Engineer: The target is dynein light chain from Trichuris: MCAARRFEVVCSPDMPEEMKLDALHSALEAIDSYTTAEDMTEHVKMFFDDVWTPSWCCIVGRRFHCSIPLDDYCFISVKLNDLTFLLFKSVR

The starting binder is: GRIIQNGDEIEFEDLDPDDPYEYYFVLHILRQQLLAYGFEALEKAVEKLVKQDREFAEKMLKFFESRKHKHEFILEVIEYLKKAIANN

The predicted pose of the binder on its target:
């Protein structure tokens, strides 16, 4: 099987590059390790709470739209083929 | 870049040695090899990477060694990269 890179990362302003790379990595681990969205989002959220400042929330889905108030939240969105992981945290 | 997998046989093509996202693409495929076929397949895949694209393998190693947060699988890949680079 031939695989080509199809990763997209979009985030709120001032997110460090290492944090974006960690989001990509944890999302990739989640899709390789788990079959349910519940387990995938828990993996990503727990990783970020452990490595970065808590408390993170994570949503995974194939097709969704969201509007995030950037005065109150920061976010990282990682698209892996047809799955999107949205990781967000209150900045207050 | 492009990675061709035929079971535990793997080929690497056109990898960008200056793009950290490409390092994570390769890492992801290496993890899939481990999960599907075990540590022997992971070791062989890392050896293949070093043989096919030493520059990429060396830059990938230096990049992961410099990370502040080293995930458990990254630590294992670092060790396999060091071994494969030393033996080739």

Analyst: Every structure and outcome here comes from prediction, with no binding measured.

Engineer: What happens to the binder with methionine in place of Gln5, tyrosine in place of Phe25, phenylalanine in place of Arg67 and arginine in place of His71?

Analyst: It ranks far lower than the start, our reference, and has no dependable pose. Binder Phe25 originally lies against target Ala3, Ala4, Arg5 and Phe7. An added hydroxyl might fit poorly there, but any of the swaps could be responsible.

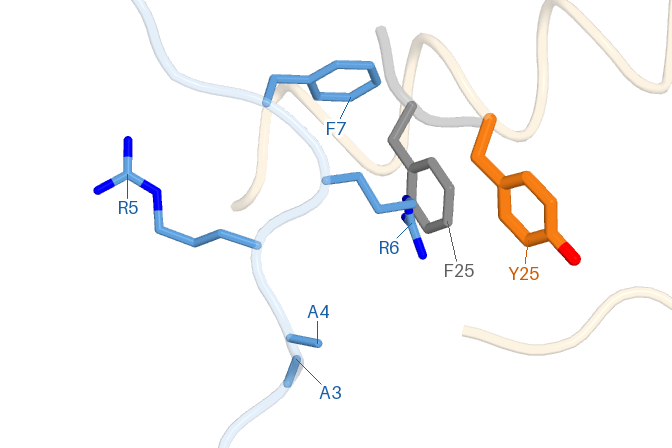
Tyrosine in place of Phe25 near target Ala3 to Phe7, with old side chains gray, new ones orange and target residues blue. Dashes in these pictures mark polar contacts in a single prediction; the description keeps to bonds found in a majority of the models.

Engineer: And leucine in place of Gly1, with arginine in place of Ile29?

Analyst: The modelled interface deteriorates. Both positions only graze the target beforehand, and Arg29 finds no lasting partner. Binder Tyr21, Tyr24 and Phe25 each lose some packing, so the harm may be indirect.

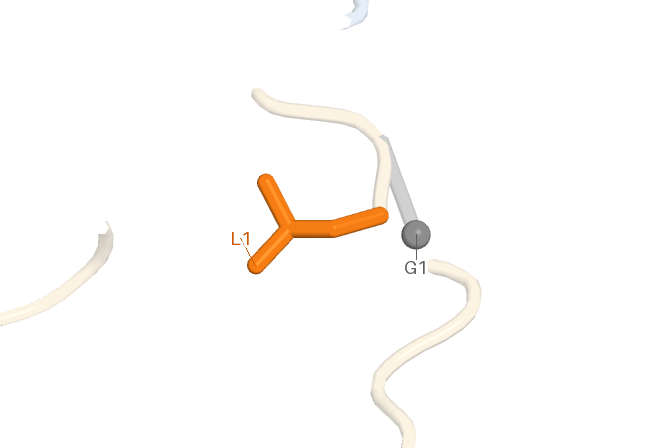
Leucine in place of Gly1, with no target residue close enough to draw.

Engineer: What about histidine in place of Tyr24 and alanine in place of Arg31?

Analyst: That ranks far lower, with no reliable placement. In the reference, the first helix uses Tyr24 to cover target Leu21, Leu24 and His25, and Arg31 to hydrogen-bond with target Ser33. Histidine offers less nonpolar surface, and alanine cannot make that bond.

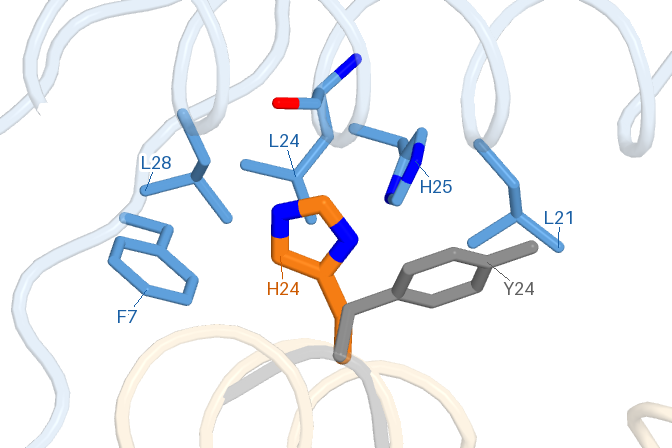
Histidine in place of Tyr24, overlaid on the earlier pose near target Leu21, Leu24 and His25.

Engineer: Suppose we put methionine in place of Gln5 and isoleucine in place of Phe25?

Analyst: The design ranks lower. Met5 keeps the backbone hydrogen bond to target Met1. Ile25 still meets target Arg5 and Phe7 but loses Ala3 and Ala4, suggesting that a broad ring fills this site better.

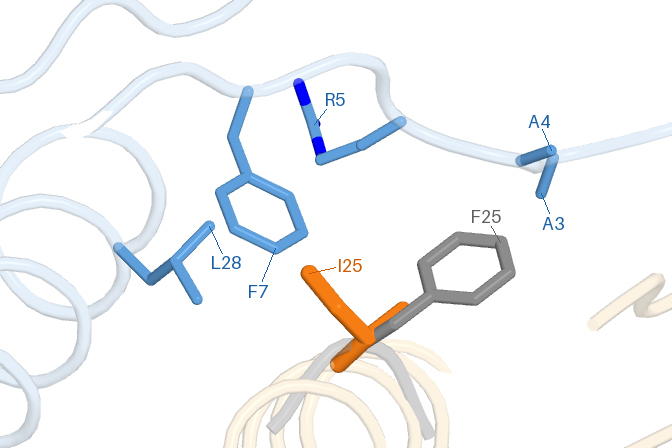
Isoleucine in place of Phe25, near target Ala3, Ala4, Arg5 and Phe7.

Engineer: How does leucine in place of Ile74 fare?

Analyst: The modelled interface improves, making this the reference. Leucine, in the fourth helix, touches target His25 less than isoleucine does. The binder shifts, its Glu22 forming a salt bridge with target Arg6 and its Tyr24 a hydrogen bond with target His25. The benefit probably comes from that repositioning.

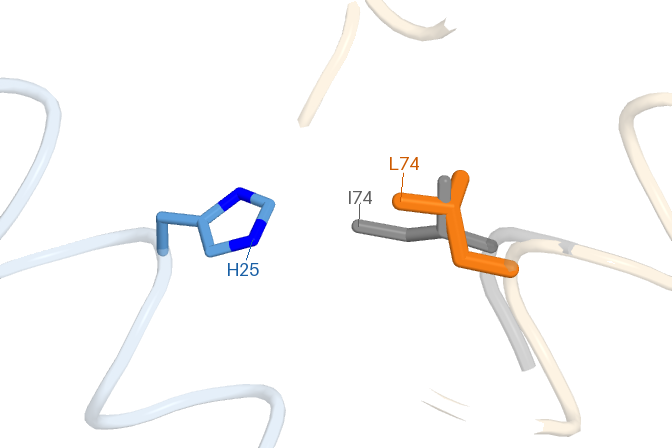
Leucine in place of Ile74 by target His25, with the old binder overlaid on the new pose.

Engineer: And lysine in place of Gln5?

Analyst: It ranks lower. This strand residue's backbone bond moves from target Cys2 to Met1, while binder Phe25 and Ile29 lose contact with target Arg6 and Ala4 respectively. The altered strand pairing may loosen the helix's fit.

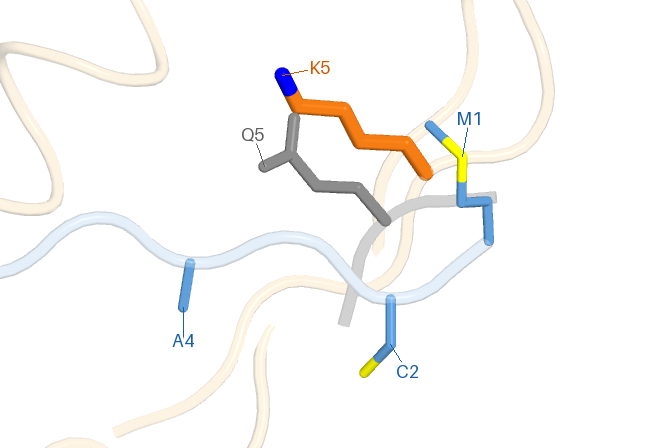
Lysine in place of Gln5, near target Met1, Cys2 and Ala4.

Engineer: What of phenylalanine in place of both Tyr21 and Tyr24, aspartate in place of Glu22 and methionine in place of Ile29?

Analyst: The modelled interface deteriorates sharply. Without hydroxyls, the rings lose their hydrogen bonds to target Glu17 and His25. The shorter Asp22 misses target Arg6, and Met29 leaves target Ala4. These losses cannot be weighed separately.

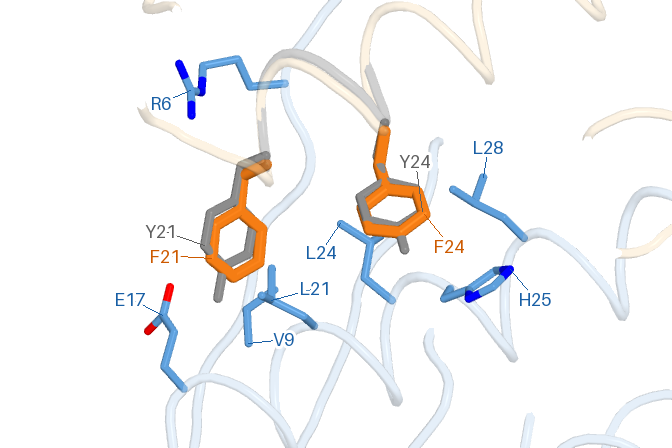
Phenylalanine in place of Tyr21 and Tyr24, near target Glu17, Leu21, Leu24 and His25.

Engineer: Next, phenylalanine in place of Leu35 and arginine in place of His71?

Analyst: The pair ranks lower. Phe35 gains contact with target Asp32. On the binder's loop, His71 touches target Glu29 and hydrogen-bonds to Asp32, whereas Arg71 reaches target Phe47 and Asp50 in a shifted pose.

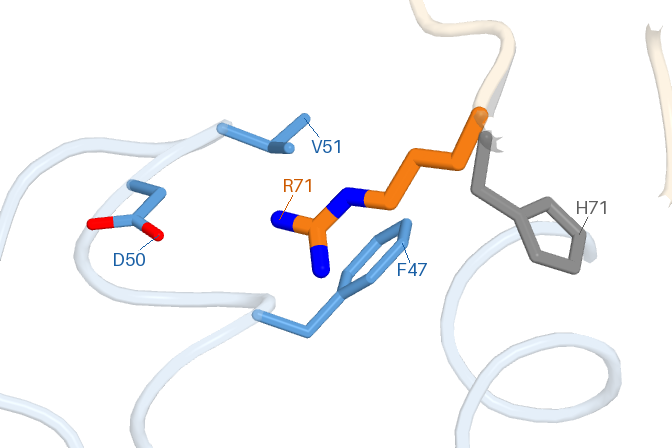
Arginine in place of His71 near target Phe47, Asp50 and Val51, with the old binder overlaid on the new pose.

Engineer: What do arginine in place of Tyr21 and isoleucine in place of Glu22 do?

Analyst: They rank far lower, and the binder moves. Arg21 brings a charge against nonpolar target Phe7 and Leu24, plausibly a poor match, and loses the bond to target Glu17. Ile22 cannot form the salt bridge with target Arg6.

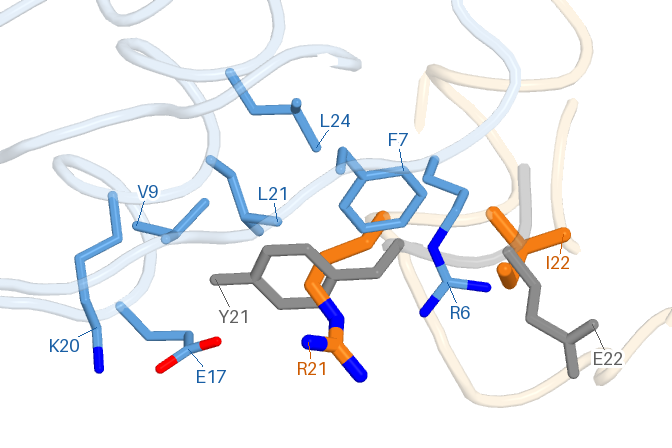
Arginine in place of Tyr21 and isoleucine in place of Glu22, near target Arg6, Phe7, Glu17 and Leu24.

Engineer: And histidine in place of Leu74?

Analyst: The modelled interface deteriorates greatly. Where leucine only brushes target His25, histidine presses against it and forms a hydrogen bond. But the pose shifts and binder Tyr24 loses its own bond to that residue, so the new contact may cost more than it brings.

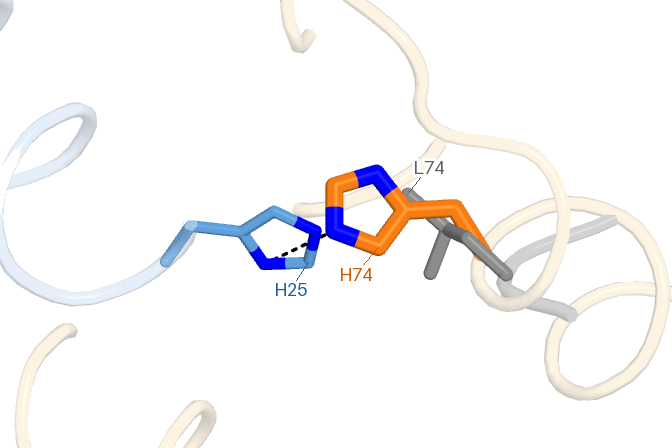
Histidine in place of Leu74 by target His25, with the old binder overlaid on the new pose.

Engineer: What about arginine in place of His71 by itself?

Analyst: It ranks lower. Arginine again trades target Glu29 and Asp32 for Phe47 and a salt bridge with Asp50. The binder shifts and loses the polar links made by its Glu22 and Tyr24, which may outweigh that bridge.

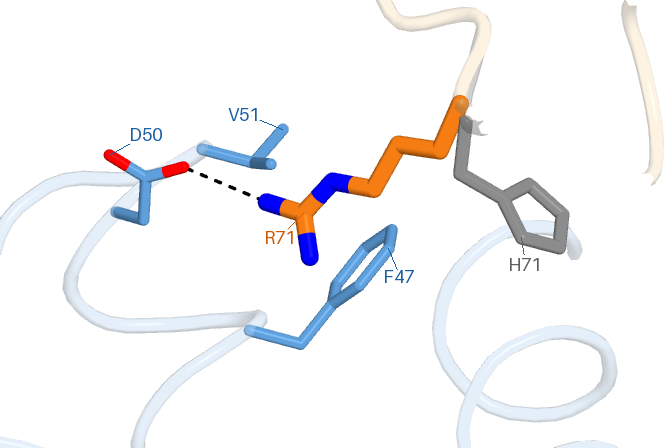
Arginine in place of His71 near target Phe47 and Asp50, with the old binder overlaid on the new pose.

Engineer: Now aspartate in place of Phe25, glutamate in place of both Gln32 and His71, and glutamine in place of Arg67?

Analyst: This round ranks far lower. Asp25 gains a salt bridge with target Arg5 but gives up aromatic packing. Gln67 loses the bridge to target Glu18, and Glu71 sits near target Glu29, where like charges should repel. Position 32 makes little contact either way.

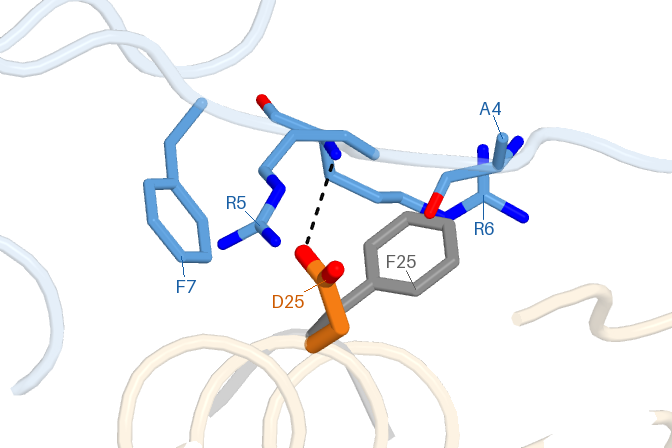
Aspartate in place of Phe25, near target Ala4, Arg5, Arg6 and Phe7.

Engineer: How about arginine in place of His71 with threonine in place of Leu74?

Analyst: Together they rank higher and become the reference. In a shifted pose, Arg71 lies against target His25 and Phe47 and forms a salt bridge with Glu29. Thr74, like leucine, hardly reaches target His25. Since arginine alone ranks lower, the smaller neighbour may let it settle differently.

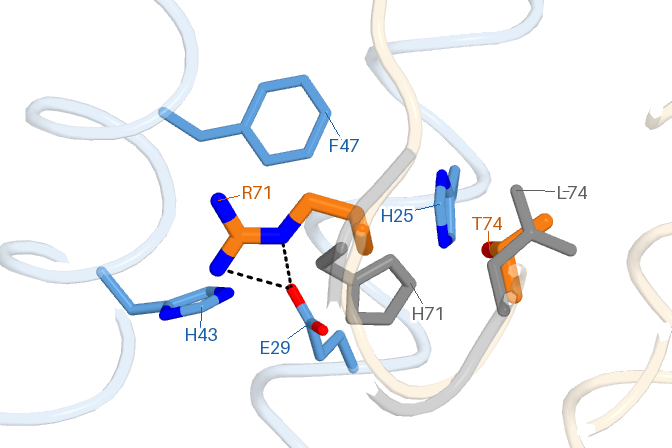
Arginine in place of His71 and threonine in place of Leu74 near target His25, Glu29 and Phe47, with the old binder overlaid on the new pose.

Engineer: And phenylalanine in place of Tyr21, with asparagine in place of Gln32?

Analyst: The modelled interface deteriorates. Phe21 keeps target Val9, Leu21 and Leu24 but loses Phe7 and the bond to Glu17. The shorter Asn32 drops the hydrogen bond to target Asp32. Either loss could matter.

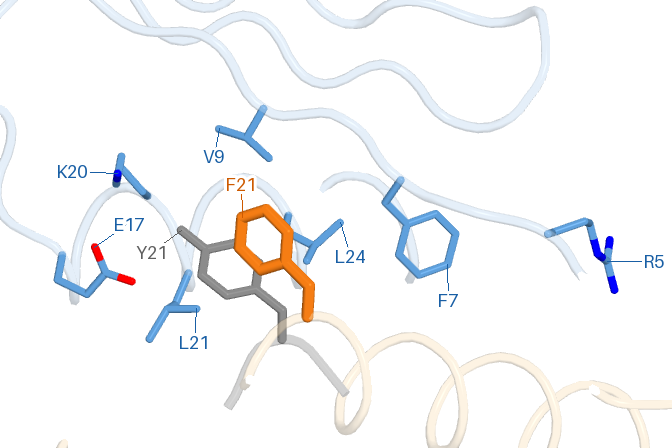
Phenylalanine in place of Tyr21, near target Phe7, Val9, Glu17, Leu21 and Leu24.

Engineer: What does phenylalanine in place of Leu35 do alone?

Analyst: The ranking holds about level. Both side chains rest against target Asp32, so the ring seems to add little, and the reference stands.

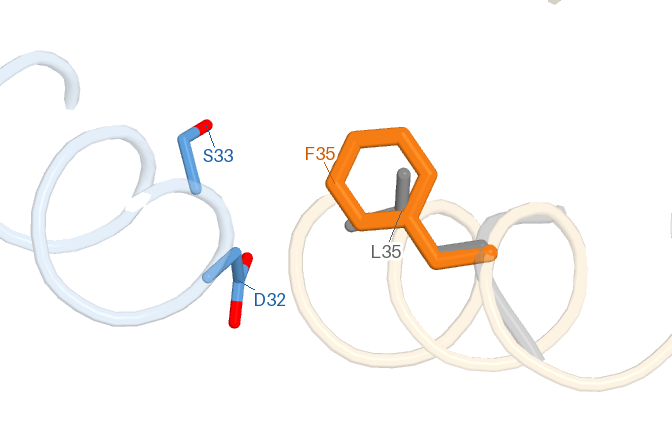
Phenylalanine in place of Leu35, near target Asp32 and Ser33.

Engineer: And that same swap with glutamate in place of Gln5?

Analyst: The modelled interface is essentially unchanged. Phe35 meets target Asp32 as before, and Glu5 bonds through its backbone to target Cys2 instead of Met1. The reference stays.

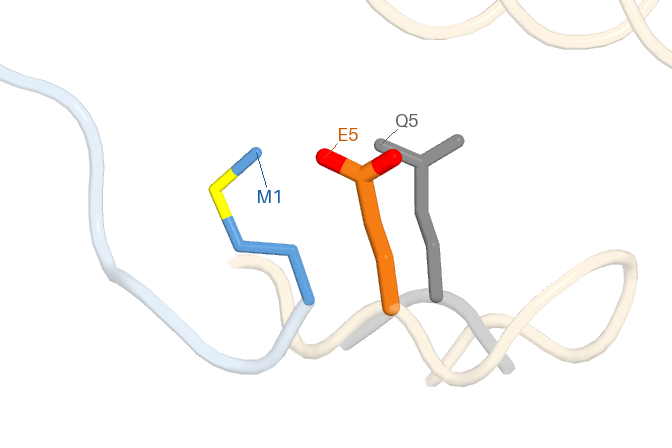
Glutamate in place of Gln5, near target Met1.

Engineer: What about leucine in place of both Gln5 and Phe63, aspartate in place of Glu9, and phenylalanine in place of Leu35?

Analyst: It ranks about the same, so nothing carries forward. Positions 5 and 35 keep their contacts, and position 9 stays off the interface. Leu63 loses target Leu21, perhaps offset by binder Arg67 engaging target Glu18 and Asp22.

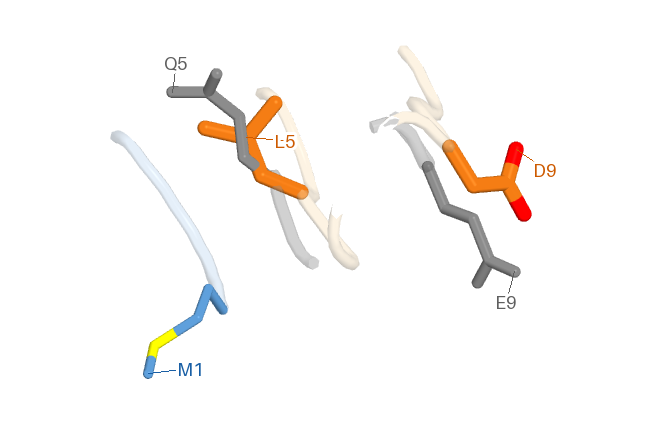
Leucine in place of Gln5 and aspartate in place of Glu9, with target Met1 drawn.

Engineer: And lysine in place of Gln5, methionine in place of Tyr21, phenylalanine in place of Leu35 and proline in place of Phe39?

Analyst: The modelled interface improves, and all four swaps are kept. Flexible Met21 lies against target Phe7, Val9 and Leu24, giving up Glu17 and Leu21. Lys5 and Phe35 retain their predecessors' contacts, and position 39, in the second helix, has no steady contact before or after. Binder Gly1 gains a backbone bond to target Arg5, while Gln32 loses its bond to target Asp32. The contacts don't reveal which swap helps.

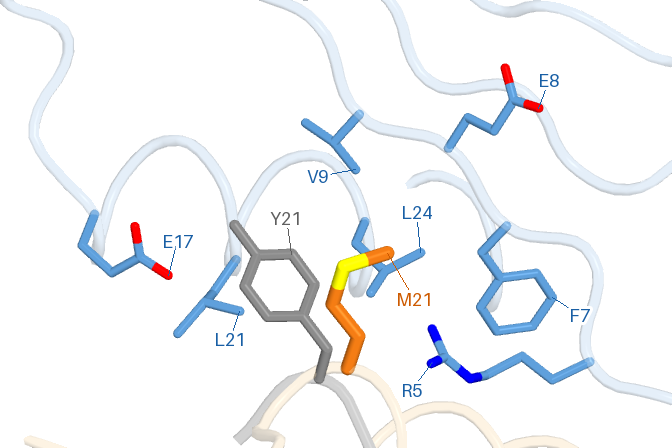
Methionine in place of Tyr21, near target Phe7, Val9 and Leu24.

Engineer: Which design is best overall?

Analyst: That one, which ranks far higher than the start and has a confidently predicted interface: GRIIKNGDEIEFEDLDPDDPMEYYFVLHILRQQLFAYGPEALEKAVEKLVKQDREFAEKMLKFFESRKHKREFTLEVIEYLKKAIANN

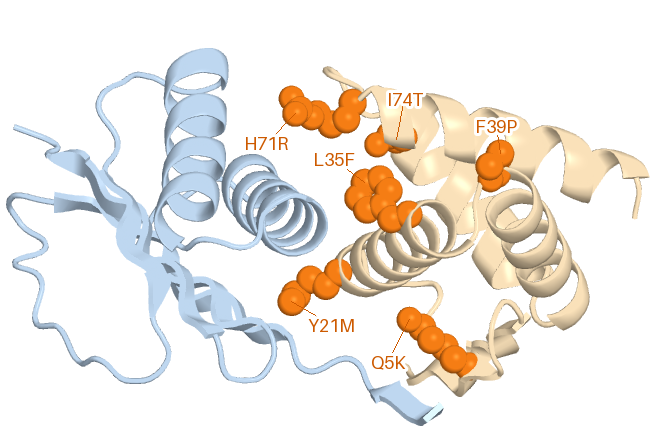
The final complex, with the target pale blue, the binder pale orange and side chains that differ from the start as orange spheres.

Engineer: So what does this target want from a binder?

Analyst: The predictions favor a first strand that pairs with the target's N-terminal backbone, with some freedom of side chain at position 5. The first helix supplies the packing: methionine or tyrosine at 21 and aromatic rings at 24 and 25, covering target Phe7, Val9, Leu21 and Leu24. Binder His28 and Arg31 engage target Asp32.

Complementary charges surround this core, with binder Asp19 and Glu22 facing target Arg5, binder Arg67 facing target Glu18, and binder Arg71 facing target Glu29. That last arginine is favored alongside a small threonine at 74.

The predictions argue against histidine at 74 and, less firmly because those swaps come in groups, against charges at 21 or 25, smaller side chains at 24 or 25, and an acid at 71. An extra polar bond is no sure gain when it displaces the rest of the interface.